# Fitting an antibody Fv to a LuxR-type helix-turn-helix protein

This site posed a problem of mixed chemistry: aliphatic side chains lay among charged ones, beside a loop with exposed backbone. A binder had to cover the greasy parts while offering partners to the polar groups it took out of water.

The target was an HTH LuxR-type domain-containing protein from Actinomycetota: MSRADEDPELTREDIVLLQAMSTDDTLEAIARRLDTSVRTLRRRSRSLHDRIGVSGRVEAAVWAACRGLVSR

The starting Fv was: VH: QVQLQQPGAELVKPGASVKMSCKASGYTFTDSQMTWVKQRPGQGLEWIGDILVSYKYINYNEKFKSKATLTVDTSSSTAYMQLRSLTSEDSAVYYCARSDPDITGSGDALDYWGQGTSVTVSS VL: DIVLTQSPVSLAVSLGQRATISCRASESVSLLGKNFMYWYQQKPGQAPKLLIYRASNLESGIPARFSGSGSRTDFTLTIHPVEADDVATYYCQQSKLNTSTFGGGTKLEIK

In silico complex, binder last:
């Protein structure tokens, strides 16, 4: 089964994180805006990337844009 | 078991501000999203905005972005909405409602509602 | 914003008959293969109560005579058989992504 046939289960936190990480902001700025730590942000980002099958922030942003989760 | 307690009524003067509370109990407050809804007498429901408690992340209806401010106090499990520059158009019942932020399950369904705060802006 | 148009604005249905309420969205409310459409019942002087989530899932504690169907832009709430306790206003809601909207409401009365 290809990755595109079955999207993973996501929470609202996952969507918010994905949207925030789909910008040019630094991890420090994102963590501050989401009232969390950079350590937590990195951990959640890694978990999210694994669940959606992407290897990094740029690929995650493309994945999200293709599904309508972020603006082009 | 899940309860959202709101004050029943607020009488306020034009031009003033009001800050109303929504105290949550019976669930883990930080695992949820709190939504605020306006209903004028005899009218329908109007979405004001919501706050994802864990990230304190807020989405506003653009119509209310200059009118409402959403906040939370996690230590007291209380959500707040402040309305500013009150006019007669702001006289309404204001509900808080929670949702499970699992968009794959029940999603953003508003499964528990407060009983509403009736705001009357005196002329 | 996604505009939700409910029809009819009001309807009167005989006890035991079927009530059908439509909600049409100005654009798809489907995301990740799921329809983010919800139905609520509101009786006078009361807060709204969730009936249906994700277009077709019956909320716990809601009688099986309520059902939802549809996808993407066209959704229906069906009440069959209609009982006296069903006199209320019904609202659809979409919560697809960052913003949410409600339909204008449909009043159900017993004729």
């Amino acid at each position: 089964m290809s990755r595109a046939d079955e999207d993973p289960e996501l929470t609202r936190e996952d969507i918010v994180l994905l949207q925030a990480m789909s910008t040019d902001d630094t991890l420090e700025a994102i963590a501050r805006r989401l009232d969390t730590s950079v350590r937590t942000l990195r951990r959640r980002s890694r978990s999210l990337h694994d669940r959606i099958g992407v290897s990094g922030r740029v690929e995650a942003a493309v994945w999200a844009a293709c599904r309508g989760l972020v603006s082009r | 078991q899940v309860q959202l307690q709101q004050p029943g009524a607020e009488l306020v003067k034009p031009g003033a501000s009001v800050k109303m509370s929504c105290k949550a109990s019976g669930y883990t407050f930080t695992d949820s999203q709190m939504t605020w809804v306006k209903q004028r007498p005899g009218q329908g429901l109007e979405w004001i905005g919501d706050i994802l408690v864990s990230y304190k992340y807020i989405n506003y209806n653009e119509k209310f972005k200059s009118k409402a401010t959403l906040t939370v106090d996690t230590s007291s499990s209380t959500a707040y909405m402040q309305l500013r520059s009150l006019t007669s158009e702001d006289s309404a019942v204001y509900y808080c409602a929670r949702s499970d932020p699992d968009i794959t399950g029940s999603g953003d369904a508003l499964d528990y509602w407060g009983q509403g705060t009736s705001v009357t802006v005196s002329s | 914003d996604i505009v939700l148009t409910q029809s009819p604005v009001s309807l009167a249905v005989s006890l035991g008959q079927r009530a059908t309420i439509s909600c049409r969205a100005s654009e798809s409310v489907s995301l990740l293969g799921k329809n983010f459409m919800y139905w609520y019942q509101q009786k006078p002087g009361q807060a709204p109560k969730l009936l249906i989530y994700r277009a077709s899932n019956l909320e716990s504690g809601i009688p099986a005579r309520f059902s939802g169907s549809g996808s993407r832009t066209d959704f229906t709430l069906t009440i069959h058989p209609v009982e006296a306790d069903d006199v209320a206003t019904y609202y659809c809601q979409q919560s697809k992504l960052n913003t949410s909207t409600f339909g204008g409401g449909t009043k159900l009365e017993i004729k």

All structures and binding outcomes here were computed by a prediction model, and none was measured. Binder residues carry H: or L: for the heavy or light chain, and target residues have no prefix. Numbering is sequential along each chain.

At the start, CDR-H2 lay against Glu13, Val16 and their neighbours, CDR-H3 reached Leu10 and Arg12, and the light chain covered Leu69. Each trial modified the template, meaning the best design so far.

## Trial 1: H:P101N

H:Pro101, in CDR-H3, only grazed Thr11, Arg12 and Glu13. Asparagine here improved predicted binding, and the variant became the template. H:Asn101 formed a backbone-to-backbone hydrogen bond with Arg12 and both hydrogen-bonded to and rested against Glu13. Proline has neither a backbone NH nor a polar side chain, so supplying them probably helped.

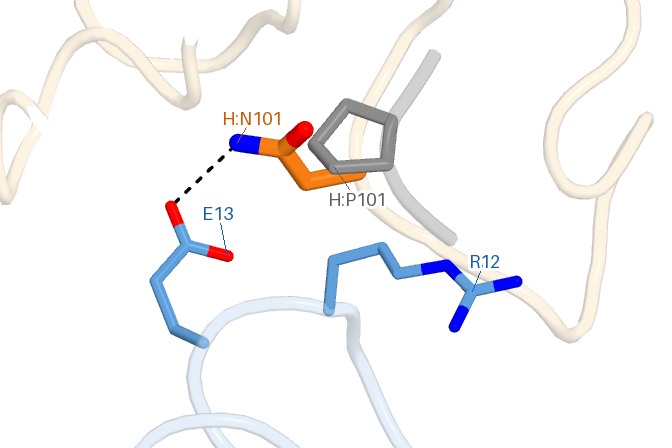
H:P101N beside Arg12 and Glu13, with the old side chain gray, the new one orange and target residues blue. Only one of the repeated predictions is pictured each time, with dashes for its possible hydrogen bonds; the text counts only contacts that most of the models share.

## Trial 2: H:I103Y/L:S95A

H:Ile103 paired its backbone with Leu10 and touched Leu10, Thr11 and Ile15, while L:Ser95 in CDR-L3 made a backbone hydrogen bond to Arg12. The binder bearing both substitutions was predicted to stick better than the template and replaced it.

H:Tyr103 kept the backbone pairing and lay against Thr11, Arg12 and Ile15, whereas L:Ala95 had no steady contact. The broad ring may have suited that surface, but neither substitution was tested alone.

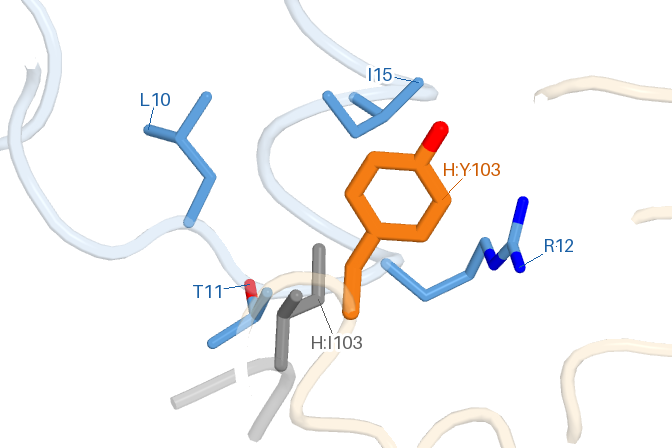
H:I103Y with Leu10, Thr11, Arg12 and Ile15.

## Trial 3: H:D102G/H:T104I

In CDR-H3, H:Asp102 sat near the like-charged Glu9, and H:Thr104 touched Leu10 and hydrogen-bonded to its backbone. The variant was predicted to bind about as strongly, so the template stayed.

Glycine removed the charge, and H:Ile104 kept its backbone pairing while also reaching Thr11, Arg12 and Ile15. However, H:Asn101 and H:Tyr103 lost their backbone pairings, so gains and losses may have cancelled.

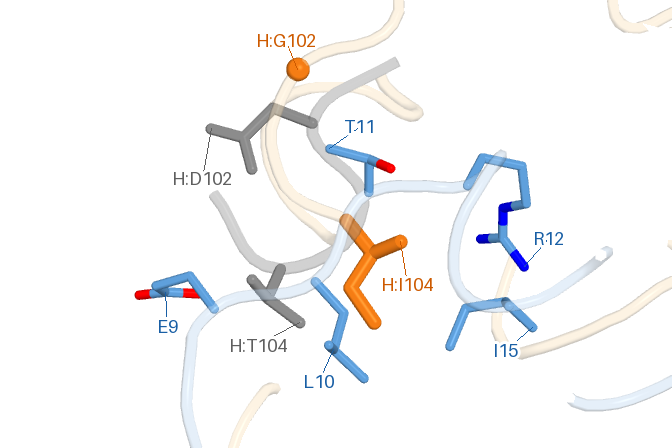
H:D102G/H:T104I with Glu9, Leu10, Thr11, Arg12 and Ile15.

## Trial 4: H:Y103R/L:L32Y

H:Tyr103 covered Thr11, Arg12 and Ile15, and L:Leu32 in CDR-L1 touched Arg67 and Leu69. With these substitutions, predicted affinity fell sharply.

L:Tyr32 retained the leucine's partners, but H:Arg103 merely brushed Thr11 and lost the bond to Leu10. A cation may have been unwelcome near Arg12, though the bulkier light-chain residue could also have contributed.

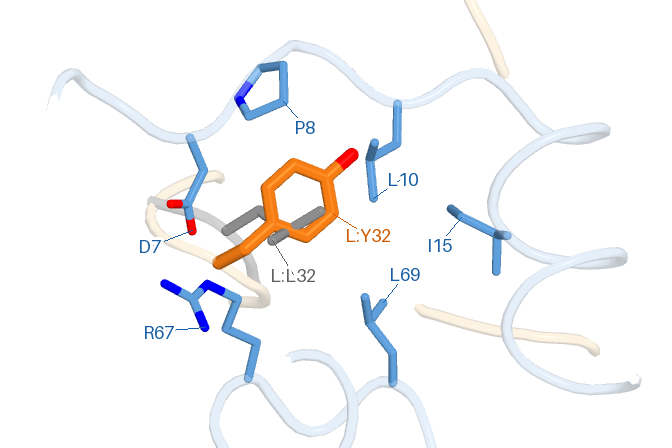
L:L32Y with nearby Asp7, Leu10, Arg67 and Leu69.

## Trial 5: H:Y103T/L:L97I

This trial replaced the H:Tyr103 ring over Thr11, Arg12 and Ile15, along with L:Leu97 in CDR-L3, which touched Leu69 and bonded to Arg12 through its backbone. The pair worsened modelled binding.

H:Thr103 contacted Glu9 instead, and L:Ile97 kept Leu69 but lost the Arg12 bond. Threonine was probably too short to stand in for the ring, and isoleucine's branching may have disturbed the light-chain backbone.

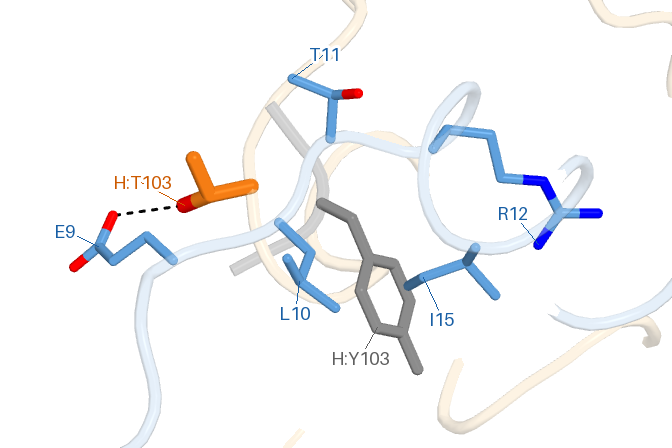
H:Y103T with Glu9, Leu10, Thr11, Arg12 and Ile15.

## Trial 6: H:T104S

H:Thr104 held Leu10 through packing and hydrogen bonds. The binder bearing serine was predicted to stick less well than the template. H:Ser104 hardly reached Glu9 or Leu10. Since serine keeps the hydroxyl, the missing methyl group probably mattered, either by packing directly or by holding the loop in position to bond.

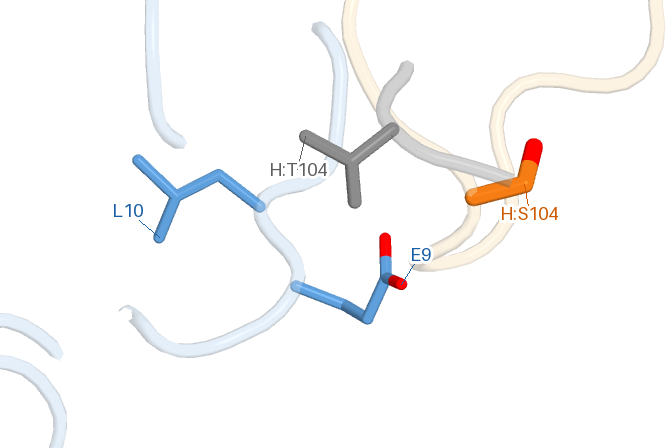
H:T104S beside Glu9 and Leu10.

## Trial 7: H:L52Q/H:Y103L

H:Leu52 in CDR-H2 rested on Arg12, Glu13 and Val16, and H:Tyr103 on Thr11, Arg12 and Ile15. The variant was expected to bind far less strongly. It could not be placed reliably, so no new contacts explained the result. Making one packing residue polar while shrinking another may have removed too much support around Arg12.

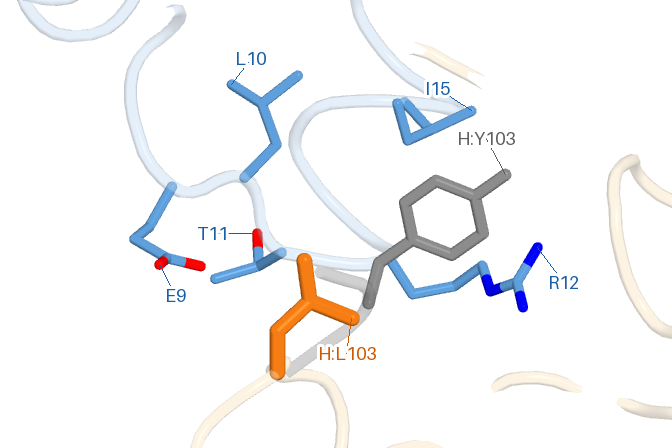
H:Y103L laid onto the template's pose, with Glu9 through Arg12 and Ile15.

## Trial 8: L:L32R/L:L97N

Both leucines touched Leu69, with L:Leu32 also meeting Arg67 and L:Leu97 bonding to Arg12. On their replacement, computed affinity dropped steeply. No dependable binding geometry emerged. Plausibly, a charged and a polar side chain made a poor cover for the hydrophobic Leu69.

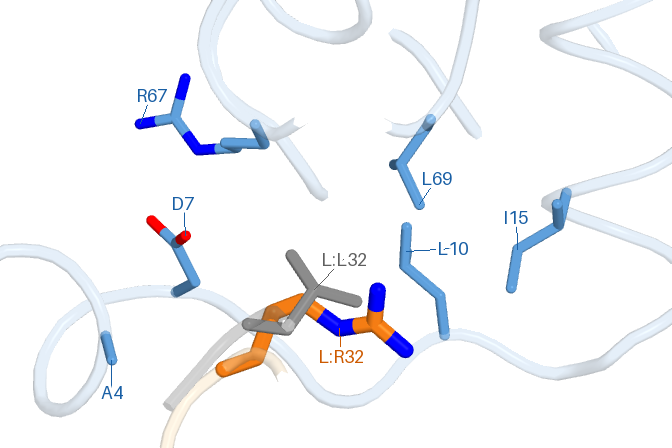
L:L32R with Ala4, Asp7, Arg67 and Leu69.

## Trial 9: H:Y103H/L:L97V

H:Tyr103 spanned Thr11, Arg12 and Ile15, and L:Leu97 reached Leu69. Smaller residues at both positions greatly worsened predicted binding.

H:His103 only skimmed Glu9 and Thr11, and the CDR-H3 backbone pairings with Leu10 and Arg12 disappeared. L:Val97 kept its Arg12 bond but no longer met Leu69. Lost reach at either position could have been responsible.

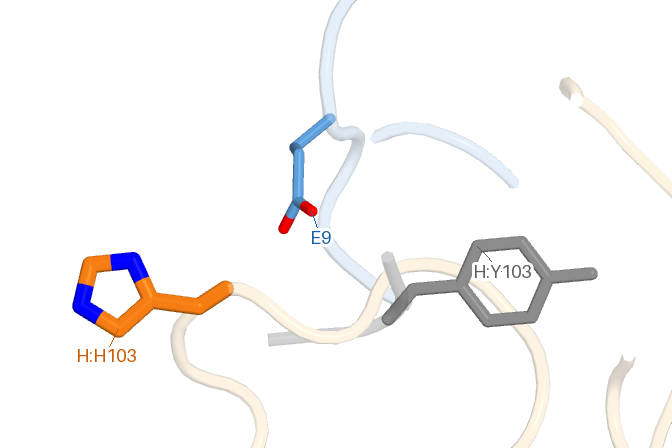
H:Y103H near Glu9, with the old binder laid onto the new pose.

## Trial 10: H:N101W

H:Asn101 bonded to the Arg12 backbone and to Glu13. The binder bearing tryptophan was predicted to stick far worse than the template. Its position on the target was uncertain, but a large indole probably could not fit where the small amide had.

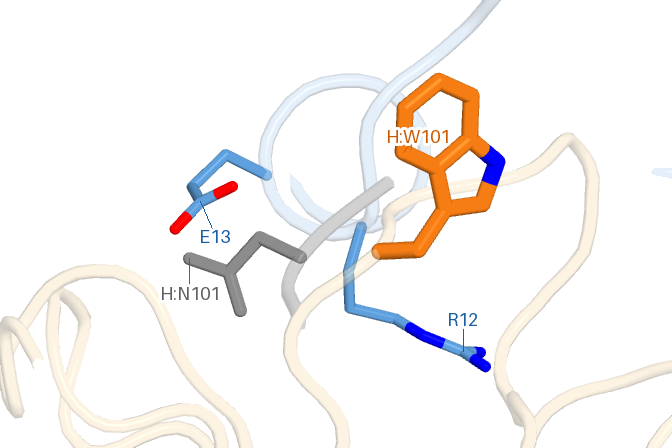
H:N101W laid onto the template's pose, beside Arg12 and Glu13.

## Trial 11: H:S54H/L:N98Q

H:Ser54 in CDR-H2 touched and hydrogen-bonded to Glu13, and L:Asn98 in CDR-L3 bonded to Gln19. The variant was predicted to bind much less strongly.

H:His54 still touched Glu13 but bonded to Arg44 instead, while L:Gln98 kept the Gln19 bond and added packing. Losing the serine's bond to Glu13 may have hurt, but the contacts did not explain so large a drop.

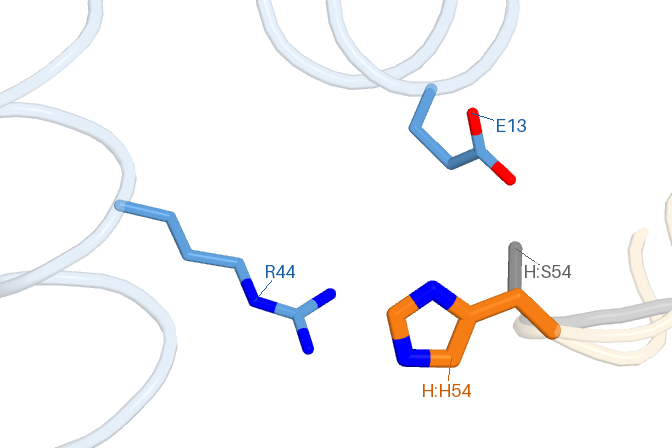
H:S54H with Glu13 and Arg44.

## Trial 12: H:Y57H/H:D108N

H:Tyr57 in CDR-H2 leaned on Val16, and H:Asp108 in CDR-H3 formed a salt bridge with Arg12. With both substituted, predicted affinity increased, and this design became the template.

H:His57 still met Val16, while H:Asn108 scarcely contacted Arg12. The contacts offered no clear reason for the gain. Perhaps the salt bridge had not repaid the cost of desolvating aspartate, but either substitution could have been responsible.

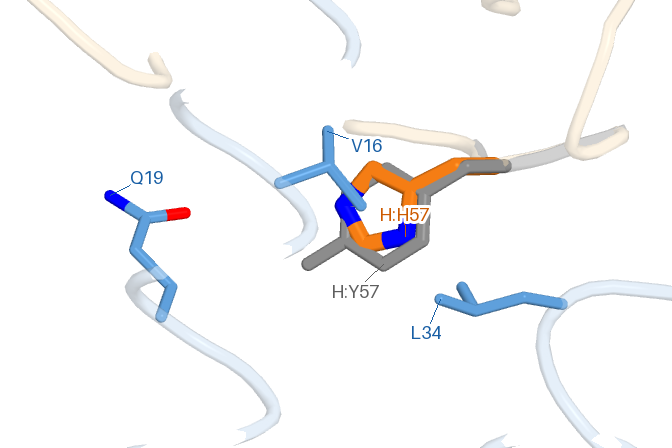
H:Y57H with Val16, Gln19 and Leu34.

## Trial 13: L:L32R

L:Leu32, lying against Arg67 and Leu69, was now changed alone. Arginine worsened modelled binding. It gained a salt bridge with Asp7 and contact with Ala4, but left Leu69 and brought its charge close to Arg67. The new ion pair apparently did not make up for the repulsion and lost hydrophobic contact.

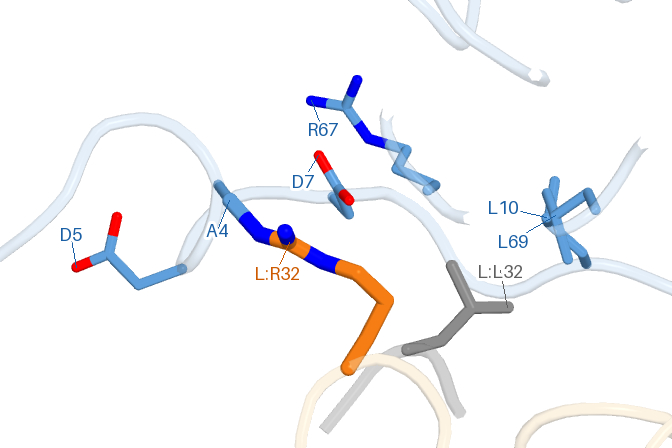
L:L32R among Ala4, Asp5, Asp7, Leu10, Arg67 and Leu69.

## Trial 14: H:Y103Q/L:N98V

H:Tyr103 lay across Thr11, Arg12 and Ile15, and L:Asn98 bonded to Gln19. The binder bearing this pair was expected to stick much worse than the template.

H:Gln103 made only glancing contacts, and neighbouring H:Thr104 lost its hold on Leu10. L:Val98, with no polar side-chain group, gave up the Gln19 bond. Both losses probably contributed, in unknown shares.

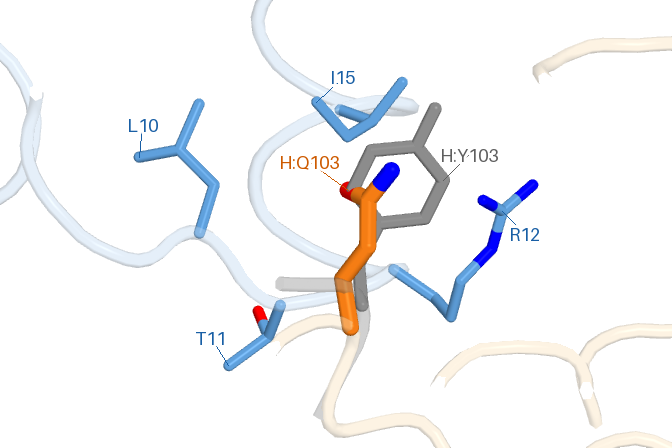
H:Y103Q with Leu10, Thr11, Arg12 and Ile15.

## Trial 15: H:N101Y

H:Asn101 engaged both Glu13 and the backbone of Arg12. The tyrosine variant was computed to bind far less strongly. H:Tyr101 kept the backbone bond but traded Glu13 for Thr11, the binder shifted, and L:Leu97 lost its bond to Arg12. Together with the tryptophan result, this suggested that a backbone NH was insufficient when the side chain was bulky.

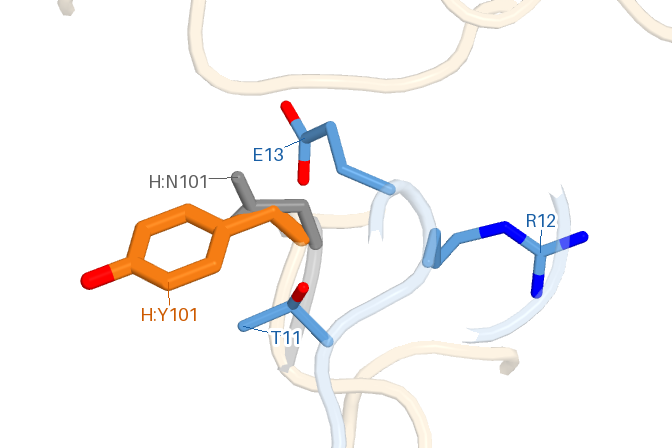
H:N101Y beside Thr11, Arg12 and Glu13.

## Trial 16: H:Y103M/L:L97N

H:Tyr103 bonded to Leu10 and covered Thr11, Arg12 and Ile15, while L:Leu97 engaged Arg12 and Leu69. With both replaced, predicted affinity decreased sharply.

H:Met103 reproduced the tyrosine's contacts, whereas L:Asn97 exchanged both its partners for a hydrogen bond to Gln19. That made the light-chain substitution the likelier cause, although it was never isolated.

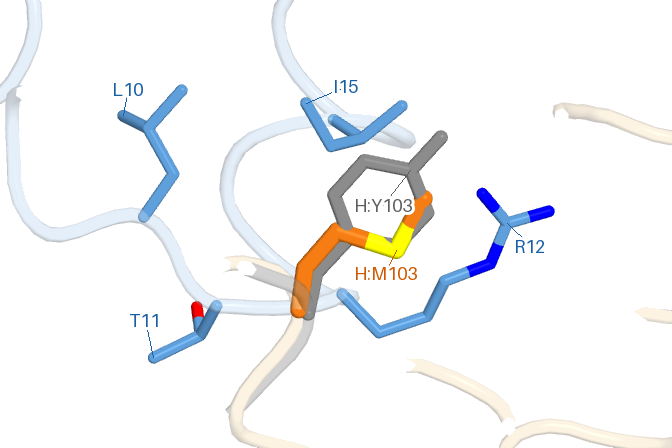
H:Y103M with Leu10, Thr11, Arg12 and Ile15.

## The resulting design

The best design came from trial 12 and carried H:Y57H/H:P101N/H:I103Y/H:D108N/L:S95A. It was predicted to bind far better than the starting Fv, with a confidently modelled interface.

Its sequence was: VH: QVQLQQPGAELVKPGASVKMSCKASGYTFTDSQMTWVKQRPGQGLEWIGDILVSYKHINYNEKFKSKATLTVDTSSSTAYMQLRSLTSEDSAVYYCARSDNDYTGSGNALDYWGQGTSVTVSS VL: DIVLTQSPVSLAVSLGQRATISCRASESVSLLGKNFMYWYQQKPGQAPKLLIYRASNLESGIPARFSGSGSRTDFTLTIHPVEADDVATYYCQQAKLNTSTFGGGTKLEIK

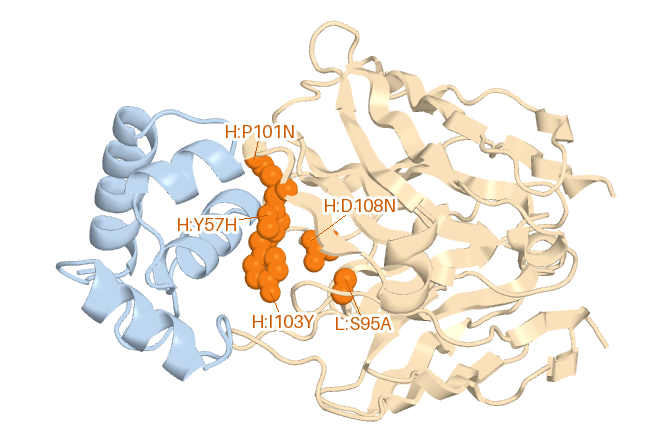
The final complex, with the target pale blue, the binder pale orange and side chains that differ from the start as orange spheres.

## What this target wanted

The predictions favored a CDR-H3 that paired its backbone with Leu10 and Arg12. That went with a small polar residue at H:101 (asparagine), a broad ring at H:103 (tyrosine) and a β-branched residue at H:104 (threonine). The case for tyrosine was less direct, because every change there came with a second substitution.

Around that loop, the favored design kept L:Leu31, L:Leu32 and L:Leu97 over Leu69, and H:Leu52, H:Tyr55 and H:His57 over Val16. Short polar side chains, H:Ser54 and L:Asn98, served Glu13 and Gln19, while H:Lys56 paired with Asp35. Of these, L:Leu31, H:Tyr55 and H:Lys56 were never varied.

The predictions argued against bulky aromatics at H:101, serine at H:104 and polar replacements for the leucines facing Leu69. Salt bridges were a poor guide, since one variant improved while losing one and several worsened while gaining one. Preserving backbone hydrogen bonds and hydrophobic cover was generally the safer route to predicted affinity.